# Reshaping a nanobody against SsgB

The target is the sporulation-specific cell division protein SsgB.

Target sequence: MSVVEQYARAHIVTDEEDPGAVPVVLRYDPDRDPRSVRVGLPGPHEWTFSRALLERGLRAPVESGAVRVWPCGRVQAVVEFHSDNGVEVVQFESKTLVRFLRRTYTEEPVGA

Starting nanobody, numbered sequentially rather than by an antibody scheme: EVQLVESGGGLVQPGGSLRLSCAASGFTIRNSYYIGWVRRAPGKGEELVARILPKFGFTSYADSVKGRFTISADISKNTAYLQMNSLRVEDTAVYYCAKASRRRGEPPRDPDYWGQGTLVTVSS

The predicted pose of the binder on its target:
Amino acid sequence: MSVVEQYARAHIVTDEEDPGAVPVVLRYDPDRDPRSVRVGLPGPHEWTFSRALLERGLRAPVESGAVRVWPCGRVQAVVEFHSDNGVEVVQFESKTLVRFLRRTYTEEPVGA
Amino acid sequence: EVQLVESGGGLVQPGGSLRLSCAASGFTIRNSYYIGWVRRAPGKGEELVARILPKFGFTSYADSVKGRFTISADISKNTAYLQMNSLRVEDTAVYYCAKASRRRGEPPRDPDYWGQGTLVTVSS
Repeated sequence: MSVVEQYARAHIVTDEEDPGAVPVVLRYDPDRDPRSVRVGLPGPHEWTFSRALLERGLRAPVESGAVRVWPCGRVQAVVEFHSDNGVEVVQFESKTLVRFLRRTYTEEPVGA
Repeated sequence: EVQLVESGGGLVQPGGSLRLSCAASGFTIRNSYYIGWVRRAPGKGEELVARILPKFGFTSYADSVKGRFTISADISKNTAYLQMNSLRVEDTAVYYCAKASRRRGEPPRDPDYWGQGTLVTVSS
């Protein structure tokens, strides 16, 4: 079983009118936890949450624990990451998240 | 200078409705990070009641008010609103408008600007 890593660009939502894109990494490690995905932001910031939550969030607003996922128009999704220090809001192109999810299903463990 | 001025509080019977307003100055709500409502009741801590991310229209609510309260923003009036329906005695509190700021290259943070509060009393 192989780790899925997908490098992408996303936008950190701020008070600024035109925030630039930042590099992010999307990870799926089926040997560690086949039900979760990880999003790495610049610096040491990494978030782990349910793959199913991400998948449902591309179609309708959903939340679980520290993570909320919101579709935005037809082509974008916004993810909120809640922590003790506040909320980080990241905007993704939906096709980036869809491609990542499809890759995770080819690496999903067989059986159960 | 960022200022938030609440209004619309008052006395209402259980089952009634109120609409709170938060007039913002010193910034535009359209460009704001989260703006929302926090309430404080005697013997209870602060509770984030509702917030909105105006750029996208995304809202979130405390479980205690879901389905009864609606937050909104009117960009042309630079004002946020909290429509409170089906009010209950436990909704009695001072309601504060609060704004979080988020600048590029800085960590996310809790609200850093607060209004003076408006009292809502729900009582028969």

All structures and effects here come from comparing computed predictions, not from measurements.

## CDR1 and the aromatic side chains of CDR2

The first mutant pairs Y34→R with R103→L, and predicted binding worsens relative to the starting design, our initial reference. The binder's Y34 hydrogen-bonds to target E80 and rests against target V87 and V89, while its R103 only grazes target T14. The mutant cannot be placed reliably on SsgB. Arginine may be a poor substitute for a ring lying against two valines, though either mutation could be responsible.

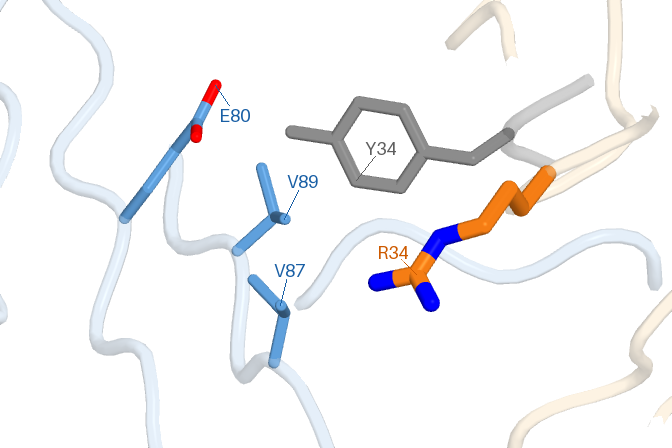
Y34→R beside target E80, V87 and V89, with the old side chain gray, the new one orange and target residues blue. Only one of the repeated predictions is pictured each time, with dashes for its possible hydrogen bonds; the discussion ignores those that don't recur across predictions.

F56→S appears detrimental to predicted binding. In the reference, F56 fits against a largely nonpolar patch formed by target V13, C72, V78 and Q91. There is no trustworthy pose for the mutant, but serine is probably too small and polar to cover that surface.

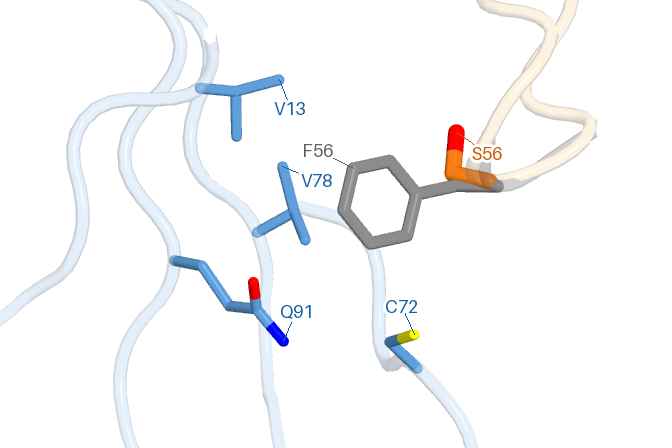
F56→S, overlaid on the reference pose, with target V13, C72, V78 and Q91.

In the mutant with N31→D and F58→W, the modelled association with the target is weaker than in the reference. The binder's N31 lies at the edge of target D15 and E17, and its F58 meets target W70, C72 and V78. Aspartate might be repelled by its acidic neighbours, or tryptophan might be too bulky. The mutant's geometry is too uncertain to say which.

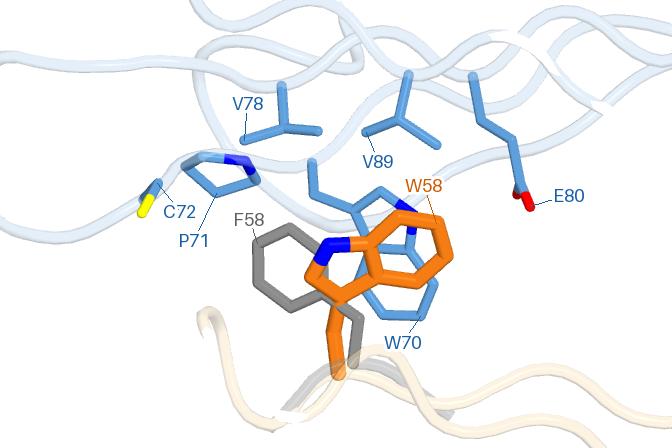
F58→W among target residues including W70, C72, V78 and E80.

## Around target E80 and V87

For Y33→F, F58→R and P108→L together, predicted binding is higher, and this mutant becomes the reference. F33 gives up tyrosine's hydrogen bond to the backbone of target V87 and leans on that valine instead. It keeps its contacts with target V13 and V89 and its backbone hydrogen bond to target D15. R58 stays against target W70 and trades the contacts with target C72 and V78 for a salt bridge to target E80, despite the nearby positive charge of target R68. L108 covers target G86 and V87, though no longer E88.

Elsewhere, the binder's F56 gains contact with target W70, and its Y34 loses target V89. The new salt bridge is a plausible benefit, but none of the three mutations can be credited alone.

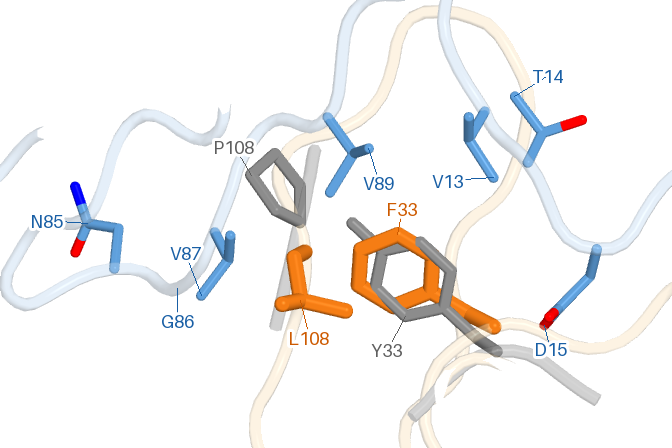
Y33→F and P108→L with target residues including V13, D15, G86, V87 and V89.

Against the target, the L108→N form is predicted to perform worse than the reference. Leucine sits on target G86 and V87, whereas asparagine only brushes them and neighbouring N85. This surface seems to favor nonpolar contact over a polar amide, so L108 stays.

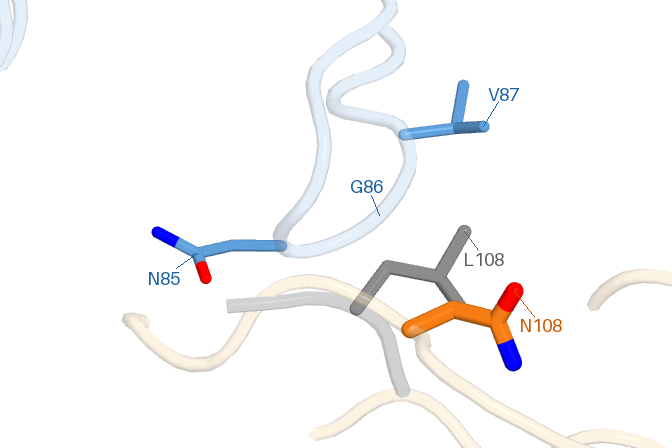
L108→N next to target N85, G86 and V87.

Next come R58→H and P107→H: predicted binding worsens sharply, with no dependable pose. Histidine is shorter than arginine and mostly uncharged, so it would probably forfeit the salt bridge to target E80. The binder's P107 has no consistent target contact, but its rigidity could help shape CDR3.

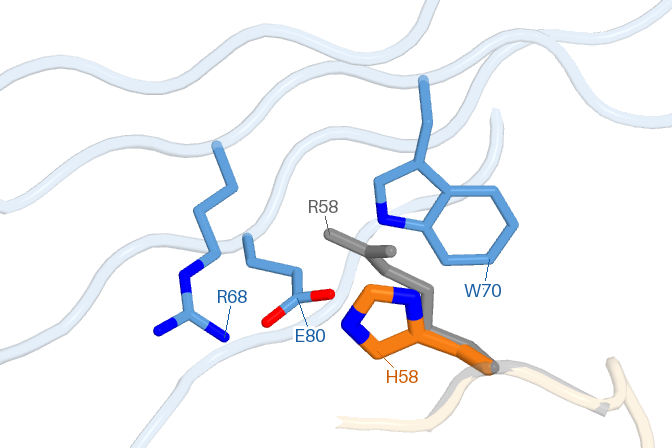
R58→H, overlaid on the reference pose, with target R68, W70 and E80.

## CDR3 and its surroundings

The combination of R51→E, S101→T and R104→S appears highly detrimental to modelled binding. In the reference, R51 lies near target R68, S101 hydrogen-bonds to target D15, and R104 touches target P19. Glutamate would remove a pairing of like charges, but could create another with target E80, the salt-bridge partner of R51 in the starting design. Without a reliable structure, that effect cannot be separated from the two CDR3 mutations.

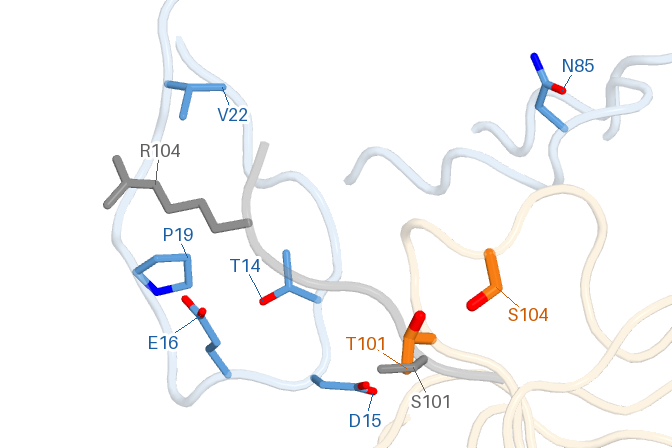
R104→S and S101→T, overlaid on the reference pose, with target residues including D15, P19 and V22.

In the P111→F mutant, the predicted interaction is much stronger than in the reference, and the mutation is carried forward. Neither side chain makes steady contact with SsgB, so direct contacts do not explain the gain. Elsewhere, the binder's K55 and R104 gain hydrogen bonds to the backbones of target T14 and P19, respectively, while its F33 loses contact with target V87. Phenylalanine may act indirectly, by changing how CDR3 sits.

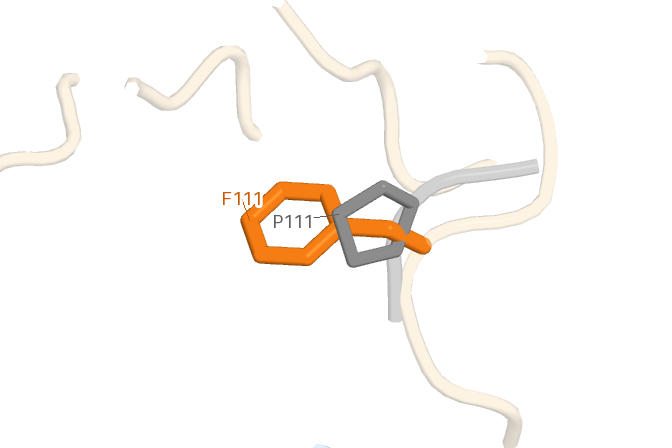
P111→F, with no target residue close enough to be drawn.

For D110→N, computed binding is about steady. The binder's aspartate only skims target N85, while the asparagine hydrogen-bonds to the backbone of target D84 and pairs backbone to backbone with N85. These bonds bring no clear gain, perhaps because they replace bonds to water. The reference keeps D110.

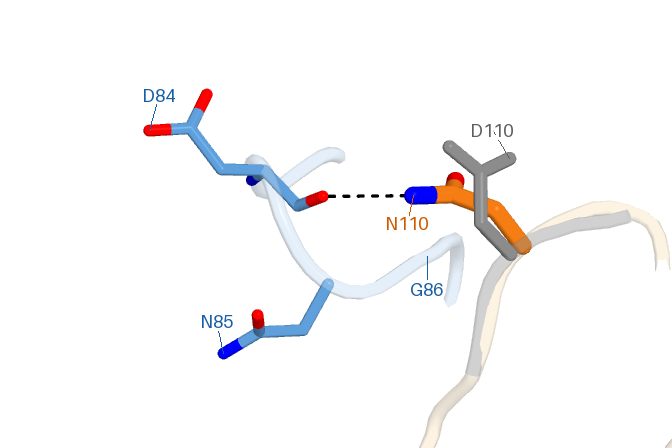
D110→N beside target D84, N85 and G86.

## The target loops around D15 and N85

The form carrying F33→H and R109→G is predicted to perform far worse than the reference. H33 touches target V87 and hydrogen-bonds to its backbone, but loses phenylalanine's contacts with target V13, V89 and D15. G109 lacks the backbone pairing that arginine makes with target N85, possibly because glycine loosens the loop. The losses spread: the binder's Y34 leaves target V87, while K55 and R102 each lose a hydrogen bond, to target T14 and D15 respectively. Either mutation could set this off.

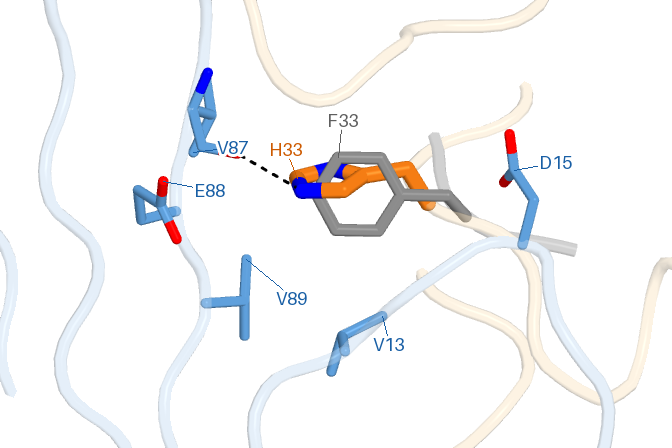
F33→H with target V13, D15, V87, E88 and V89.

Introduced into the binder, R104→P and R109→Y give a predicted affinity that is severely compromised. The reference's R104 hydrogen-bonds to target E16, P19 and G20 and lies against target P19 and V22, a reach that proline cannot match. R109 holds target N85 through its backbone, which tyrosine could do in principle, although a bulky ring might disturb the loop. The mutant has no settled pose in which to check either idea.

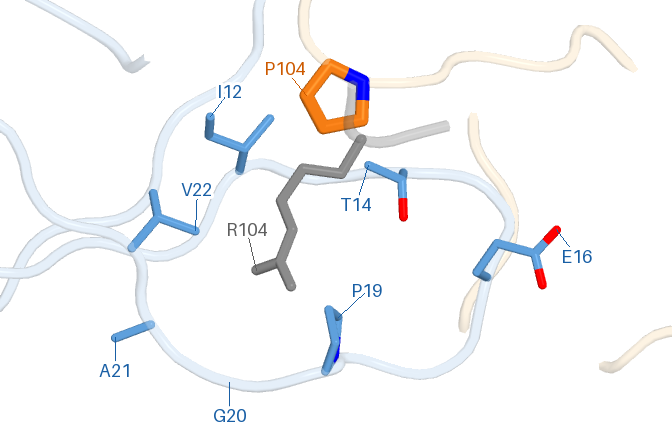
R104→P near target residues including T14, E16, P19, G20 and V22.

With N31→V and S32→D, predicted binding worsens greatly, and the binder's placement becomes uncertain. Valine cannot reproduce the hydrogen bond from N31 to target E17. S32 sits at the fringe of target D15, where an aspartate would bring two negative charges together. Both mutations look poorly matched to this acidic loop.

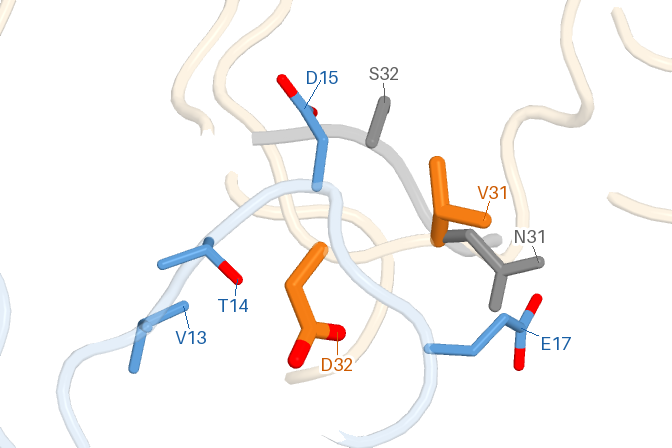
S32→D and N31→V, overlaid on the reference pose, with target V13, T14, D15 and E17.

Y34→M together with R104→P appears beneficial to predicted binding, and both enter the reference. M34 keeps the contact with target V87 but loses tyrosine's hydrogen bond to target E80. P104 exchanges arginine's network for compact contacts with target T14 and E16. The binder's F33 also gains target T14, and its F56 gains target V78.

Proline is therefore acceptable at position 104, at least alongside M34. This casts suspicion on R109→Y in the earlier pairing, although neither mutant isolates the proline's effect.

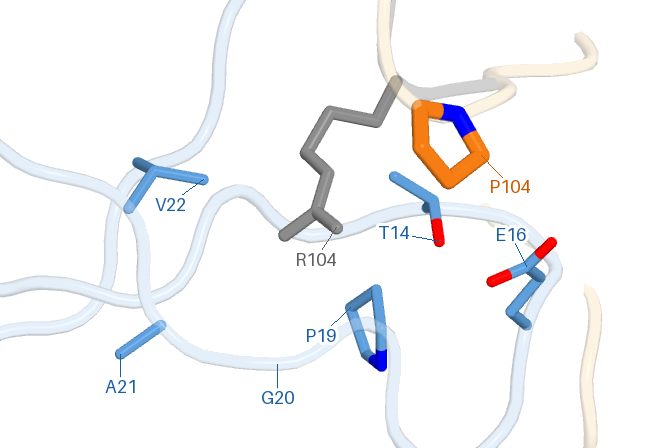
R104→P with target T14, E16, P19, G20, A21 and V22.

## Along target V87, E88 and V89

In the mutant combining L53→K, L108→P and R109→Q, the hold on the target is expected to be much weaker than in the reference. The binder's L53 rests on target V89, its L108 now spans target W47 and N85 through E88, and its R109 pairs with the backbone of target N85. No convincing pose emerges. Lysine would put a charge against valine, and proline would probably cover less surface, though its presence in the starting design shows that it can fit there.

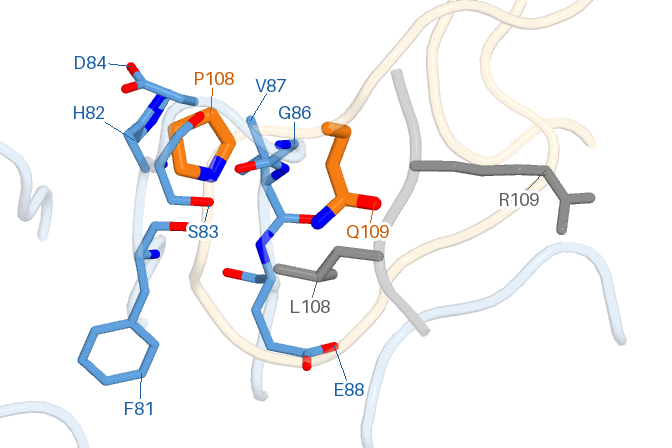
L108→P and R109→Q, overlaid on the reference pose, with target residues including S83, G86, V87 and E88.

For S101→T with R103→Y, predicted binding is far lower, and the complex is poorly defined. The binder's S101 and R103 make only glancing contact with target D15 and T14, respectively, which does not explain so large a drop. A branched threonine or an aromatic ring may alter the shape of CDR3 around R102.

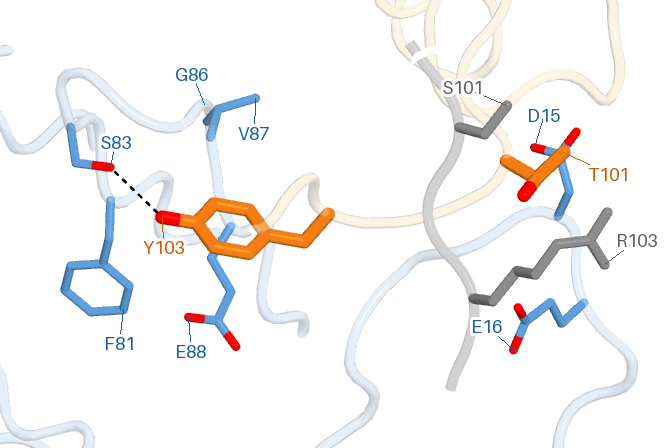
S101→T and R103→Y with target residues including D15, E16, V87 and E88.

Introduced alone, R102→L gives a computed affinity that is badly compromised. The binder's arginine lies against target T14, pairs its backbone with that of target D15, and forms a salt bridge to target E88, linking two separate stretches of SsgB. The mutant cannot be positioned with confidence, but leucine has no charge to offer E88, which is a likely reason for the loss.

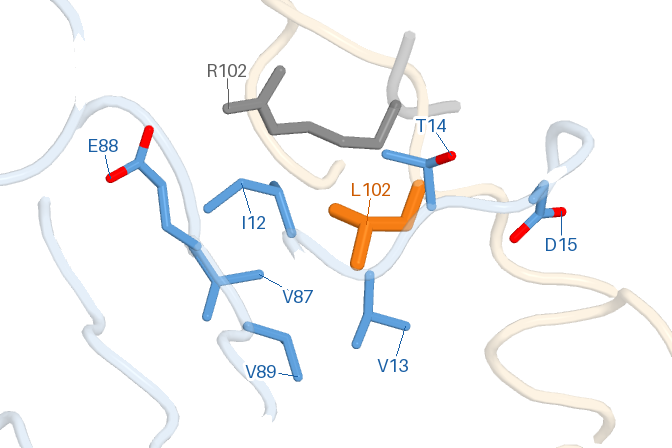
R102→L among target residues including T14, D15 and E88.

## What SsgB wants from a binder

The best design carries Y33→F, Y34→M, F58→R, R104→P, P108→L and P111→F. Its interface is modelled with confidence, and it is predicted to bind far better than the starting nanobody.

Final sequence: EVQLVESGGGLVQPGGSLRLSCAASGFTIRNSFMIGWVRRAPGKGEELVARILPKFGRTSYADSVKGRFTISADISKNTAYLQMNSLRVEDTAVYYCAKASRRPGEPLRDFDYWGQGTLVTVSS

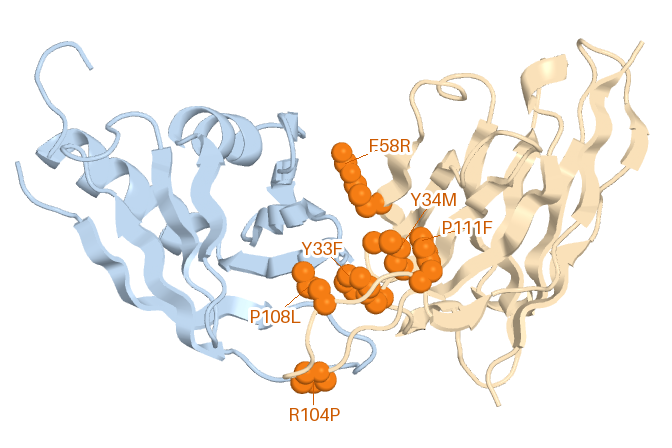
The final complex, with the target pale blue, the binder pale orange and side chains that differ from the start as orange spheres.

The predictions favor nonpolar cover for the target's strands. The clearest cases are the binder's aromatic F56, against target V13, W70, C72, V78 and Q91, and its L108, over target G86 and V87. The binder's F33, M34 and L53 extend this cover across target V87 and V89.

Around that core, they favor positive side chains facing acidic ones. The binder's R102 with target E88 is the best-supported pair, and in the final model its K99 meets target D15 and its R51 meets target E80. R58 ends up against target P61 and W70, so its earlier salt bridge is not a fixed feature. The backbones of binder R102, R109 and D110 fasten CDR3 to target D15 and N85, and phenylalanine is strongly preferred to proline at binder position 111, even without steady target contact.

The predictions argue against small polar residues at binder positions 56 and 108, and against replacing R102 with a nonpolar residue. More tentatively, because these mutations only appear in combinations, they disfavor acidic residues facing target D15 and E17, a charge against target V89, threonine at binder position 101 and replacement of the binder's R109.